# Substitutions in a minibinder against holo-[acyl-carrier-protein] synthase

The target is holo-[acyl-carrier-protein] synthase.

Target sequence: MRRLLSGQHAEAFMKRILTHAEQEIAEHRGKRMVEFVSGRFAAKEAVSKAFGCGIGSMMSFTDIEVLPDAKGRPVATLSDEAWERLQLPYGKQYDIHLSITHQTELAAAFAIVEQMGKTLPESEQ

Starting binder sequence: MAFELDDDERRVKRALMEAIEETPPEAAPVVRRLARRLFRDWRRNRRRSRRVVVYGVLVRPGGL

The two are predicted to dock like this:
């Protein structure tokens, strides 16, 4: 039946979407694992598109890692390999802001990518 | 306070509104609240930046 194949497909999908650190978190979610994976899928799609490339050869799902900070808020980081492929003019000087919501029937995410450029000097000489 | 948005803030707000418009009607209230929360948090914590890009994504878990 499709449900049995969907179950096998769902686990393969999870491993395709999540980094190892994210998989460890997902494994502790029990019945809420689908919500977690869907939220990360939405988040990684949003981040990749905010960088201008989308998910593909420049940036895969596992090049984007979304882990909770001390307050439980999602923080997105990119792998060194993704930064290298992007060849952005300011290197890694980009901030990523992310908001995720996930409910039983819906996952949504928004990403803001800010180009910070160079650090401005604070002193007046 | 809406009178105090600068050009970058207006651009980000417009981009969020455009992303919301792509949302199915049944999800719009949830997505709008999410976007509003993100905008508020971003405004509070933003620093001067040269370029800002916004993107929103909606996923139905049962369809994956």
């Amino acid at each position: 039946m499709r449900r049995l194949l969907s179950g096998q497909h769902a686990e393969a999908f999870m491993k395709r979407i999540l980094t190892h650190a994210e998989q460890e978190i997902a494994e502790h979610r029990g019945k809420r694992m689908v919500e977690f994976v869907s939220g990360r899928f939405a988040a990684k799609e949003a981040v990749s598109k905010a960088f201008g490339c989308g998910i593909g050869s420049m940036m895969s799902f596992t090049d984007i890692e979304v882990l909770p900070d001390a307050k439980g808020r999602p923080v997105a980081t990119l792998s060194d390999e993704a930064w290298e492929r992007l060849q952005l003019p300011y290197g890694k000087q980009y901030d990523i802001h992310l908001s995720i919501t996930h409910q039983t029937e819906l996952a949504a995410a928004f990403a803001i990518v800010e180009q910070m450029g160079k650090t401005l000097p604070e002193s007046e000489q | 306070m809406a009178f105090e948005l600068d050009d970058d803030e207006r651009r980000v707000k417009r981009a969020l509104m455009e992303a919301i418009e792509e949302t199915p009607p049944e999800a719009a209230p949830v997505v709008r609240r999410l976007a509003r929360r993100l905008f508020r948090d971003w405004r509070r914590n933003r620093r001067r930046s040269r370029r800002v890009v916004v993107y929103g994504v909606l996923v139905r878990p049962g369809g994956l």

All structures and binding outcomes described here are computed predictions rather than measurements.

## Round 1: p.Leu16Met

Binder Leu16, in the first helix, rests against target Phe110. Put simply, p.Leu16Met leaves predicted binding about as it was, and it is not kept. The variant cannot be placed reliably on the target, though methionine plausibly preserves leucine's hydrophobic character.

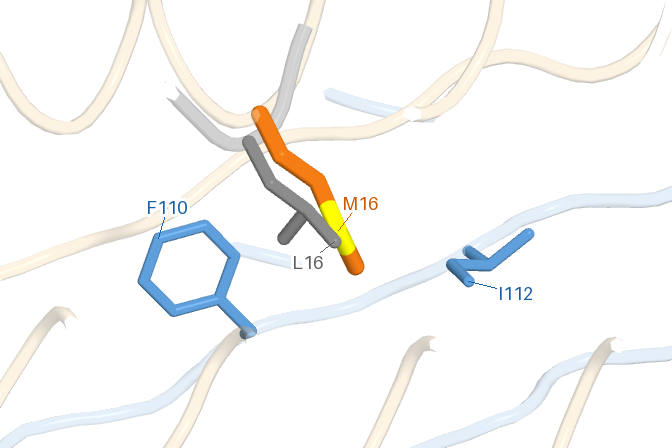
Binder p.Leu16Met beside target Phe110 and Ile112, with the old side chain in gray, the new one in orange and target residues in blue. The close-ups each come from a single predicted structure, whose polar contacts are dashed; the discussion ignores those that don't recur across predictions.

## Round 2: p.Arg60His

Binder Arg60, at the end of the strand, only grazes target Glu105. With p.Arg60His, the binder is expected to bind about as tightly, so arginine stays. Histidine lies against target Leu106, while binder Ser49 gains a hydrogen bond to target Glu114 and binder Arg50 reaches target Lys118. These contacts bring no evident advantage.

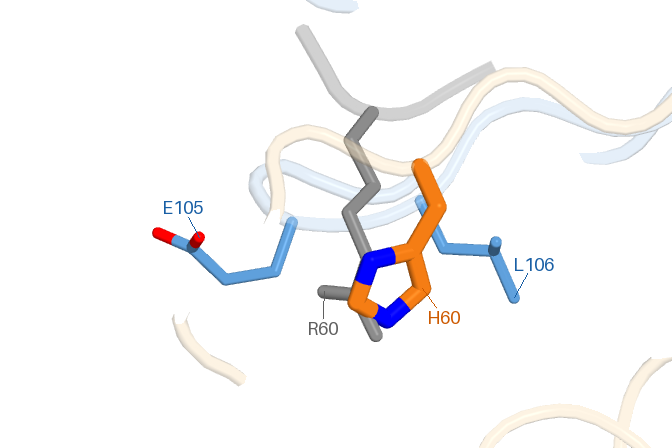
Binder p.Arg60His with target Glu105 and Leu106.

## Round 3: p.Tyr55Phe

Binder Tyr55, in the strand, contacts target Lys49 and Ala50 and shares a backbone hydrogen bond with target Ala111. The substitution counts as neutral for predicted binding and is dropped. The new contacts are uncertain, but the result suggests that the tyrosine hydroxyl contributes little.

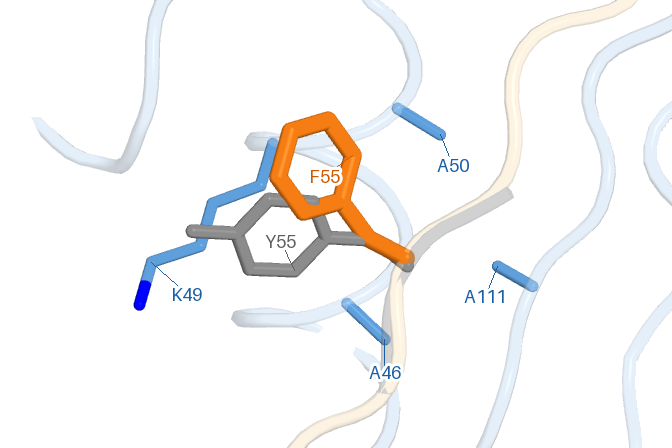
Binder p.Tyr55Phe with target Ala46, Lys49, Ala50 and Ala111.

## Round 4: p.Arg50Ile

Binder Arg50 opens the strand and pairs its backbone with that of target Gln115. In short, p.Arg50Ile is predicted to tighten binding, and the variant becomes the best design so far.

Isoleucine keeps the backbone bond and adds packing against target Gln115, Met116 and Gly117. Elsewhere, binder Leu38 reaches target Leu98, binder Arg47 meets target Met116, and binder Ser49 hydrogen-bonds to target Glu114. Beta-branched residues favor extended backbones, so isoleucine probably steadies the strand while supplying nonpolar surface.

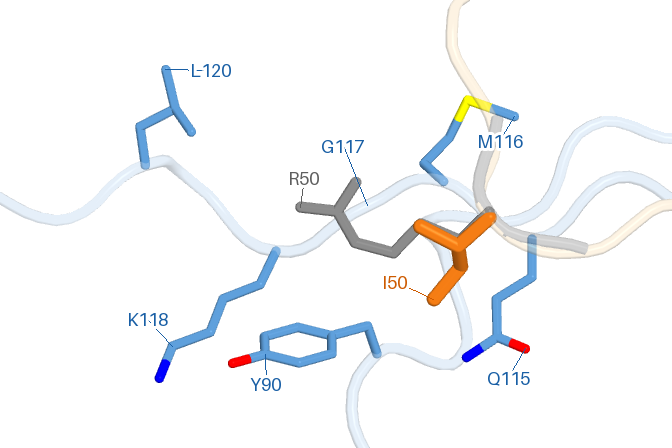
Binder p.Arg50Ile with target residues including Gln115, Met116 and Gly117.

## Round 5: p.Ala19Tyr, p.Val31Tyr and p.Ser49Asn

Binder Ala19, in a loop, and Val31, in the second helix, both touch target Phe110, while the binder's loop residue Ser49 hydrogen-bonds to target Glu114. With these substitutions, the binder is expected to bind less tightly, and none is retained. No dependable bound structure emerges. Two bulky tyrosines may crowd target Phe110, but their effects cannot be separated from the asparagine's.

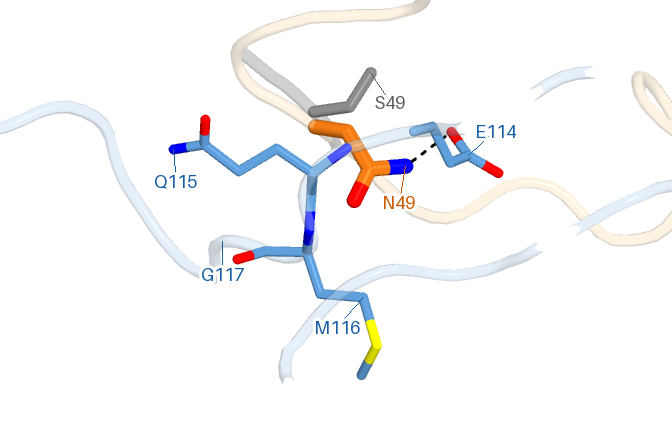
Binder p.Ser49Asn with target Glu114, Gln115, Met116 and Gly117.

## Round 6: p.Arg47Leu

Binder Arg47, in the loop before the strand, forms a salt bridge with target Asp95 and leans on target Met116. The substitution amounts to a large loss in predicted binding, and arginine stays. The variant's placement is unresolved, but leucine cannot form a salt bridge, so losing the charge pair is a likely cause.

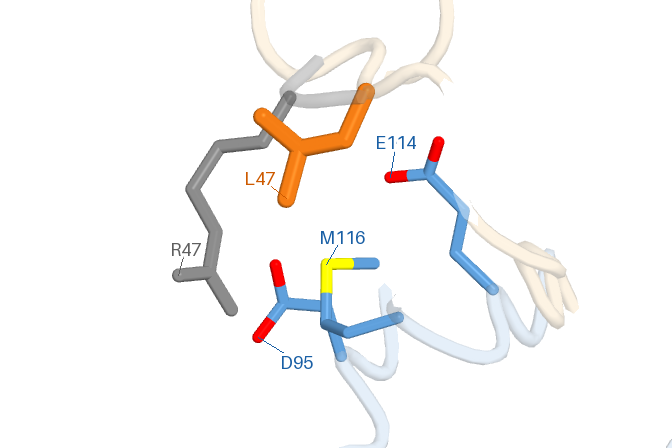
Binder p.Arg47Leu, laid onto the earlier design's pose, with target Asp95, Glu114 and Met116.

## Round 7: p.Arg46Gly, p.Tyr55Glu and p.Val57Asp

Binder Arg46, in a loop, brushes target Glu114. In the strand, binder Tyr55 contacts target Lys49 and Ala50, and binder Val57 sits against target Ala42, Glu45 and Ala46. Put simply, the combination weakens predicted binding and is discarded. Its contacts cannot be assigned with confidence. Aspartate may suit valine's alanine-lined site poorly, and glycine may loosen the loop, but this round isolates neither effect.

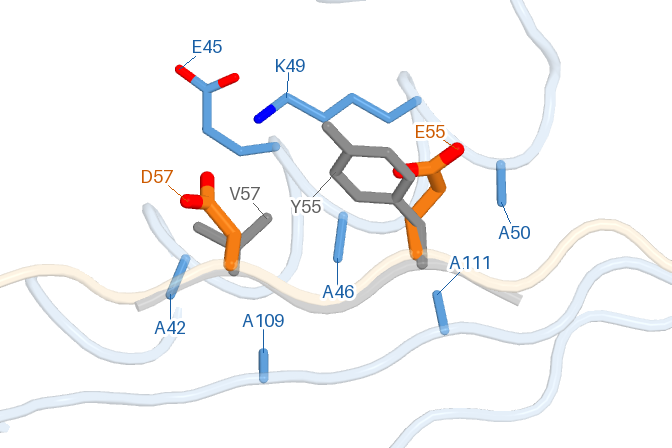
Binder p.Val57Asp and p.Tyr55Glu with target residues including Ala42, Glu45, Ala46, Lys49 and Ala50.

## Round 8: p.Leu34Arg

Binder Leu34, in the second helix, nestles among target Ser99, Ile100, Thr101, Ala108 and Phe110. With p.Leu34Arg, the binder is expected to bind about as tightly, and leucine stays. Arginine touches target Thr101 and hydrogen-bonds to the backbone of target Ile100, while binder Ile20 reaches target Phe110. These gains may offset the lost hydrophobic packing.

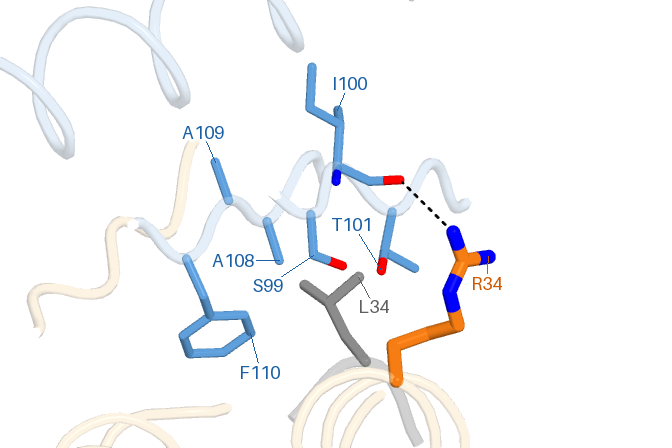
Binder p.Leu34Arg with target Ser99, Ile100, Thr101, Ala108, Ala109 and Phe110.

## Round 9: p.Pro61Lys

Binder Pro61, in the loop after the strand, touches target Met1, Glu105 and Leu106. The substitution is a win for predicted binding and joins p.Arg50Ile in the best design so far.

Lysine lies along target Glu35, Thr104, Glu105 and Leu106, hydrogen-bonds to the backbone of target Gln103, and pairs its own backbone with that of target Glu105. Proline lacks an amide hydrogen and restricts the chain, so replacing it probably lets the backbone pairing extend, while the long side chain adds reach.

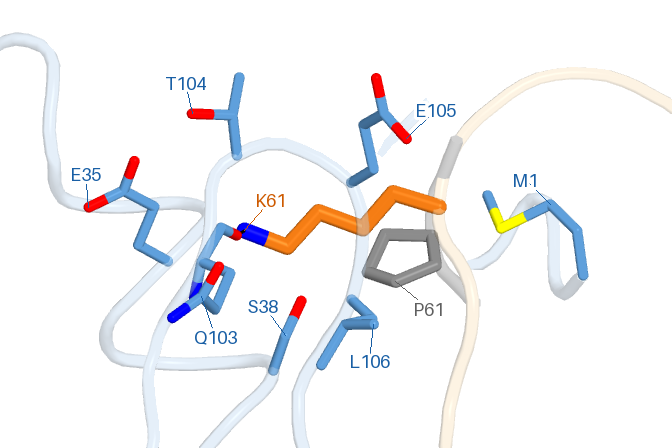
Binder p.Pro61Lys with target residues including Glu35, Gln103, Thr104, Glu105 and Leu106.

## Round 10: p.Lys61Ser

Binder Lys61 spans target Glu35 and the target segment from Gln103 to Leu106. In short, p.Lys61Ser is predicted to loosen binding, so lysine stays. Serine keeps the backbone pairing and hydrogen-bonds to the backbones of target Thr104 and Glu105, but loses lysine's packing. Backbone bonding therefore seems only part of lysine's contribution, with length or positive charge also mattering.

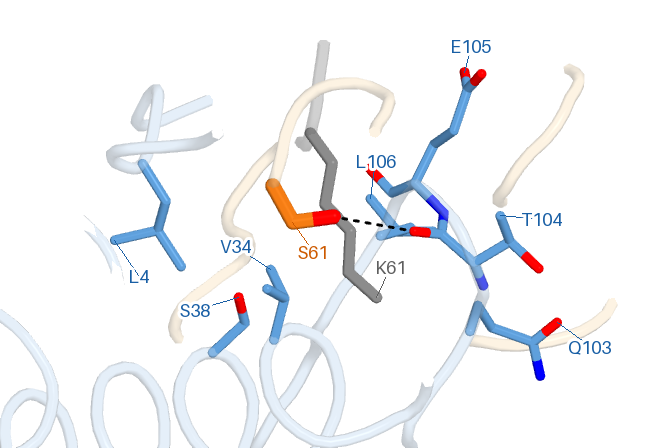
Binder p.Lys61Ser with target residues including Gln103, Thr104, Glu105 and Leu106.

## Round 11: p.Ser49Gln, p.Ile50Gln and p.Lys61Val

At one end of the strand, binder Ser49 hydrogen-bonds to target Glu114, and binder Ile50 covers target Gln115 to Gly117. Beyond the other, binder Lys61 engages the target loop around Glu105. With these substitutions, the binder is expected to bind much less tightly, and all are rejected. The bound arrangement is uncertain. Replacing two previously beneficial side chains plausibly contributes, although no single substitution can be blamed.

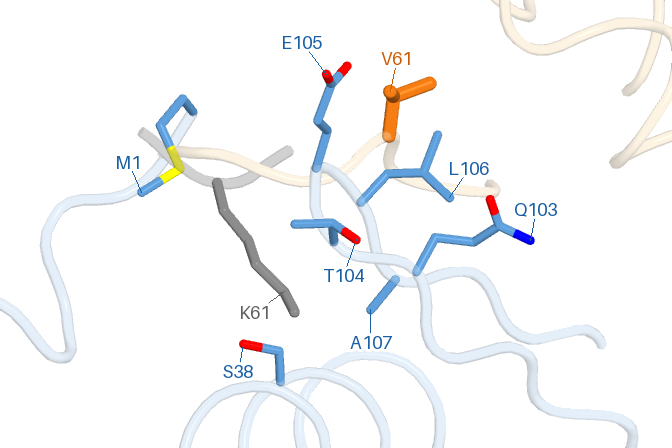
Binder p.Lys61Val, laid onto the earlier design's pose, with target residues including Gln103, Thr104, Glu105 and Leu106.

## Round 12: p.Ala19Gly, p.Trp42Tyr and p.Tyr55Glu

Binder Ala19 touches target Phe110, and binder Tyr55 contacts target Lys49 and Ala50. Binder Trp42, in the second helix, lies against target His97, Ile112 and Glu114, hydrogen-bonding to the last. The combination is a large win for predicted binding, and all three substitutions enter the best design so far.

Glycine hardly contacts target Phe110, and tyrosine keeps tryptophan's packing partners without the hydrogen bond. Glutamate retains the backbone bond to target Ala111 and rests against target Ala46, Lys49 and Ala50. Binder Val12 and Ile20 now reach target Ile112 and Phe110, respectively, while binder Val52 leaves target Glu114.

Smaller side chains may let the helices settle against the target, and glutamate may complement the charge of target Lys49, although no salt bridge is modelled. The credit belongs to the set, particularly as p.Tyr55Glu also appears in the unfavorable combination of round 7.

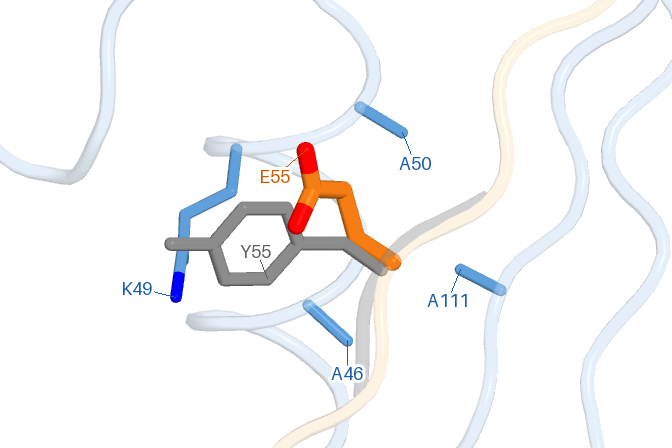
Binder p.Tyr55Glu with target Ala46, Lys49, Ala50 and Ala111.

## Round 13: p.Gly56Leu

Binder Gly56, in mid-strand, makes only glancing contact with target Ala109 and Phe110. Put simply, p.Gly56Leu greatly weakens predicted binding, and glycine stays. Leucine and binder Val54 both gain contact with target Phe110, whereas binder Ile20 loses it. Added bulk may disturb the fit around that ring, though the contacts alone do not explain so large a loss.

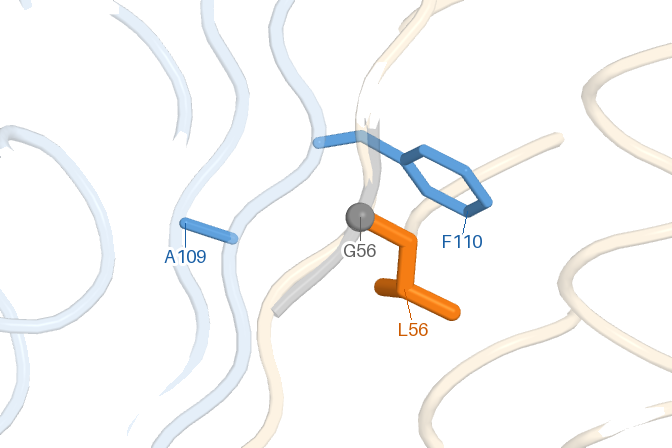
Binder p.Gly56Leu with target Ala109 and Phe110.

## Round 14: p.Arg51Asp

Binder Arg51, early in the strand, shares a backbone hydrogen bond with target Gln115. With p.Arg51Asp, the binder is expected to bind less tightly, so arginine is retained. The backbone bond survives, but neighboring binder Ile50 trades contact with target Met116 for target Tyr90. Aspartate's low strand propensity or the charge reversal may be responsible.

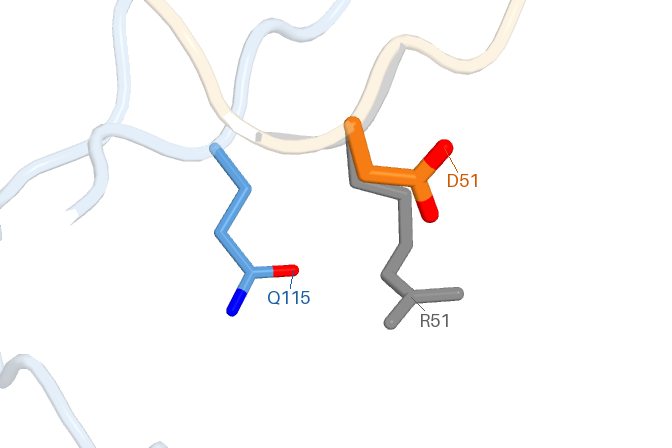
Binder p.Arg51Asp with target Gln115.

## Round 15: p.Phe3Pro, p.Arg47Ser and p.Gly56Leu

Binder Phe3, in the opening loop, has no consistent target contact. Binder Arg47 pairs with target Asp95, and binder Gly56 skims target Ala109 and Phe110. The set counts as a large loss for predicted binding and is dropped.

Proline also lacks a lasting contact, serine touches target Met116 without the salt bridge, and leucine meets target Phe110. Since p.Gly56Leu alone causes a large predicted loss, it could account for this one. Round 6 suggests that removing arginine also hurts.

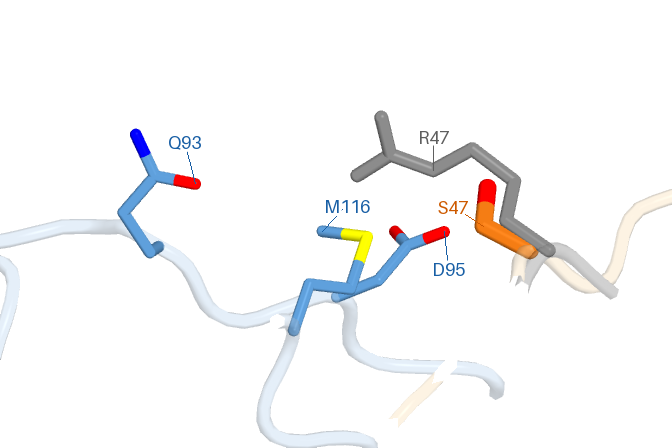
Binder p.Arg47Ser with target Gln93, Asp95 and Met116.

## Round 16: p.Val57Asp

Binder Val57 fits against target Ala42, Glu45, Ala46 and Lys49, with a backbone bond to target Ala109. In short, p.Val57Asp is predicted to weaken binding, and valine stays. Aspartate keeps the backbone bond and forms salt bridges with target Arg2 and Lys49, yet loses contact with target Ala46. Partly burying a negative charge beside target Glu45 probably costs more than the bridges return.

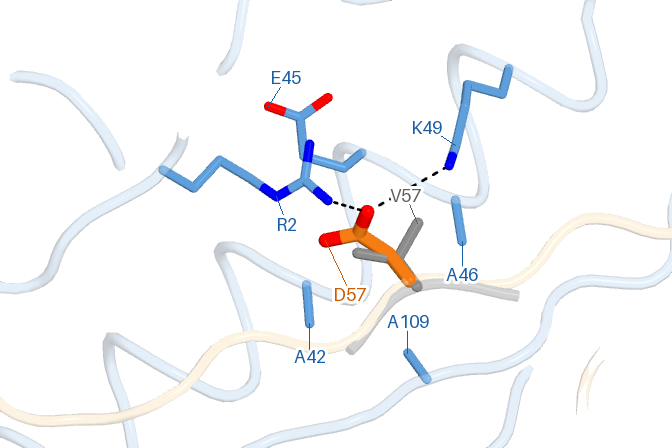
Binder p.Val57Asp with target Arg2, Ala42, Glu45, Ala46, Lys49 and Ala109.

## Round 17: p.Ser49Ala

Binder Ser49, just before the strand, touches target Glu114 and Met116 and hydrogen-bonds to the former. The substitution is roughly neutral for predicted binding and is not kept. Alanine preserves the packing, while target Glu114 gains a hydrogen bond from the backbone of binder Arg47 and contact with binder Val52. The serine hydroxyl thus appears replaceable.

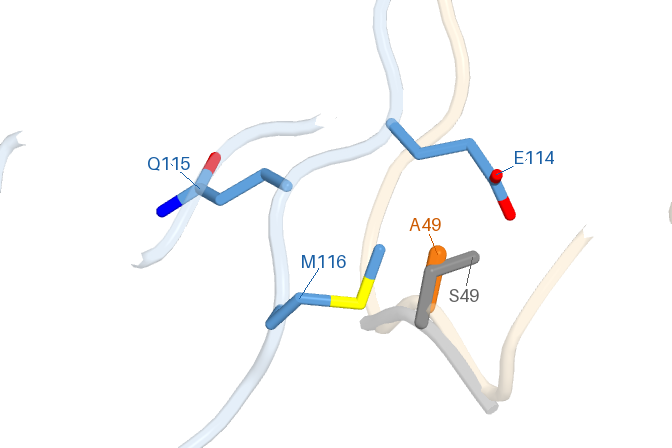
Binder p.Ser49Ala with target Glu114, Gln115 and Met116.

## The final design and what the predictions favor

The best design overall comes from round 12 and carries p.Ala19Gly, p.Trp42Tyr, p.Arg50Ile, p.Tyr55Glu and p.Pro61Lys. It is predicted to bind far better than the starting design, and its interface is modelled with confidence.

Final binder sequence: MAFELDDDERRVKRALMEGIEETPPEAAPVVRRLARRLFRDYRRNRRRSIRVVVEGVLVRKGGL

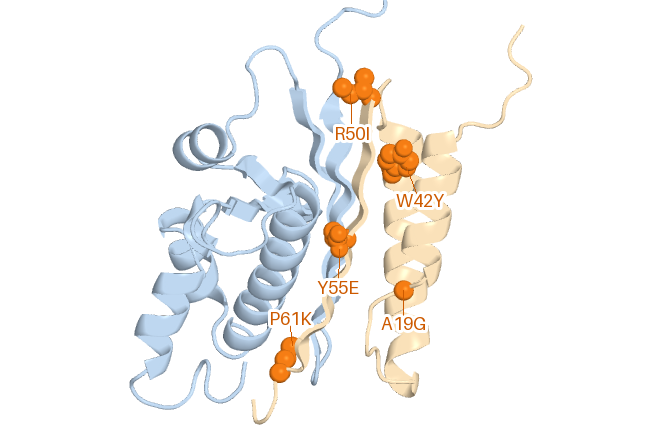
The final complex, with the target in pale blue, the binder in pale orange and side chains that differ from the start as orange spheres.

The predictions favor a binder strand that pairs with the target's backbone from Ala107 to Gln115, through binder positions 50, 51, 53, 55, 57 and 59. Alongside it, binder Val12, Leu16, Ile20, Val31, Leu34, Ala35, Leu38 and Tyr42 form a largely hydrophobic cover over target Phe110 and Ile112.

Around the ends of the binder strand, the preferred side chains are arginine at 47 to pair with target Asp95, a branched hydrophobic isoleucine at 50, and a long, positively charged lysine at 61. Within the strand, the predictions favor glycine at 56 and a compact nonpolar valine at 57. Binder Gly19, Tyr42 and Glu55 are supported only as a group. Binder position 49 tolerates alanine and position 34 tolerates arginine, as positions 16 and 60 tolerate methionine and histidine in the starting design.

On the binder, the predictions argue against removing the positive charge at 47, adding bulk at 56, shortening the lysine at 61, or placing aspartate at 51 or 57, even where a substitution creates new packing or salt bridges.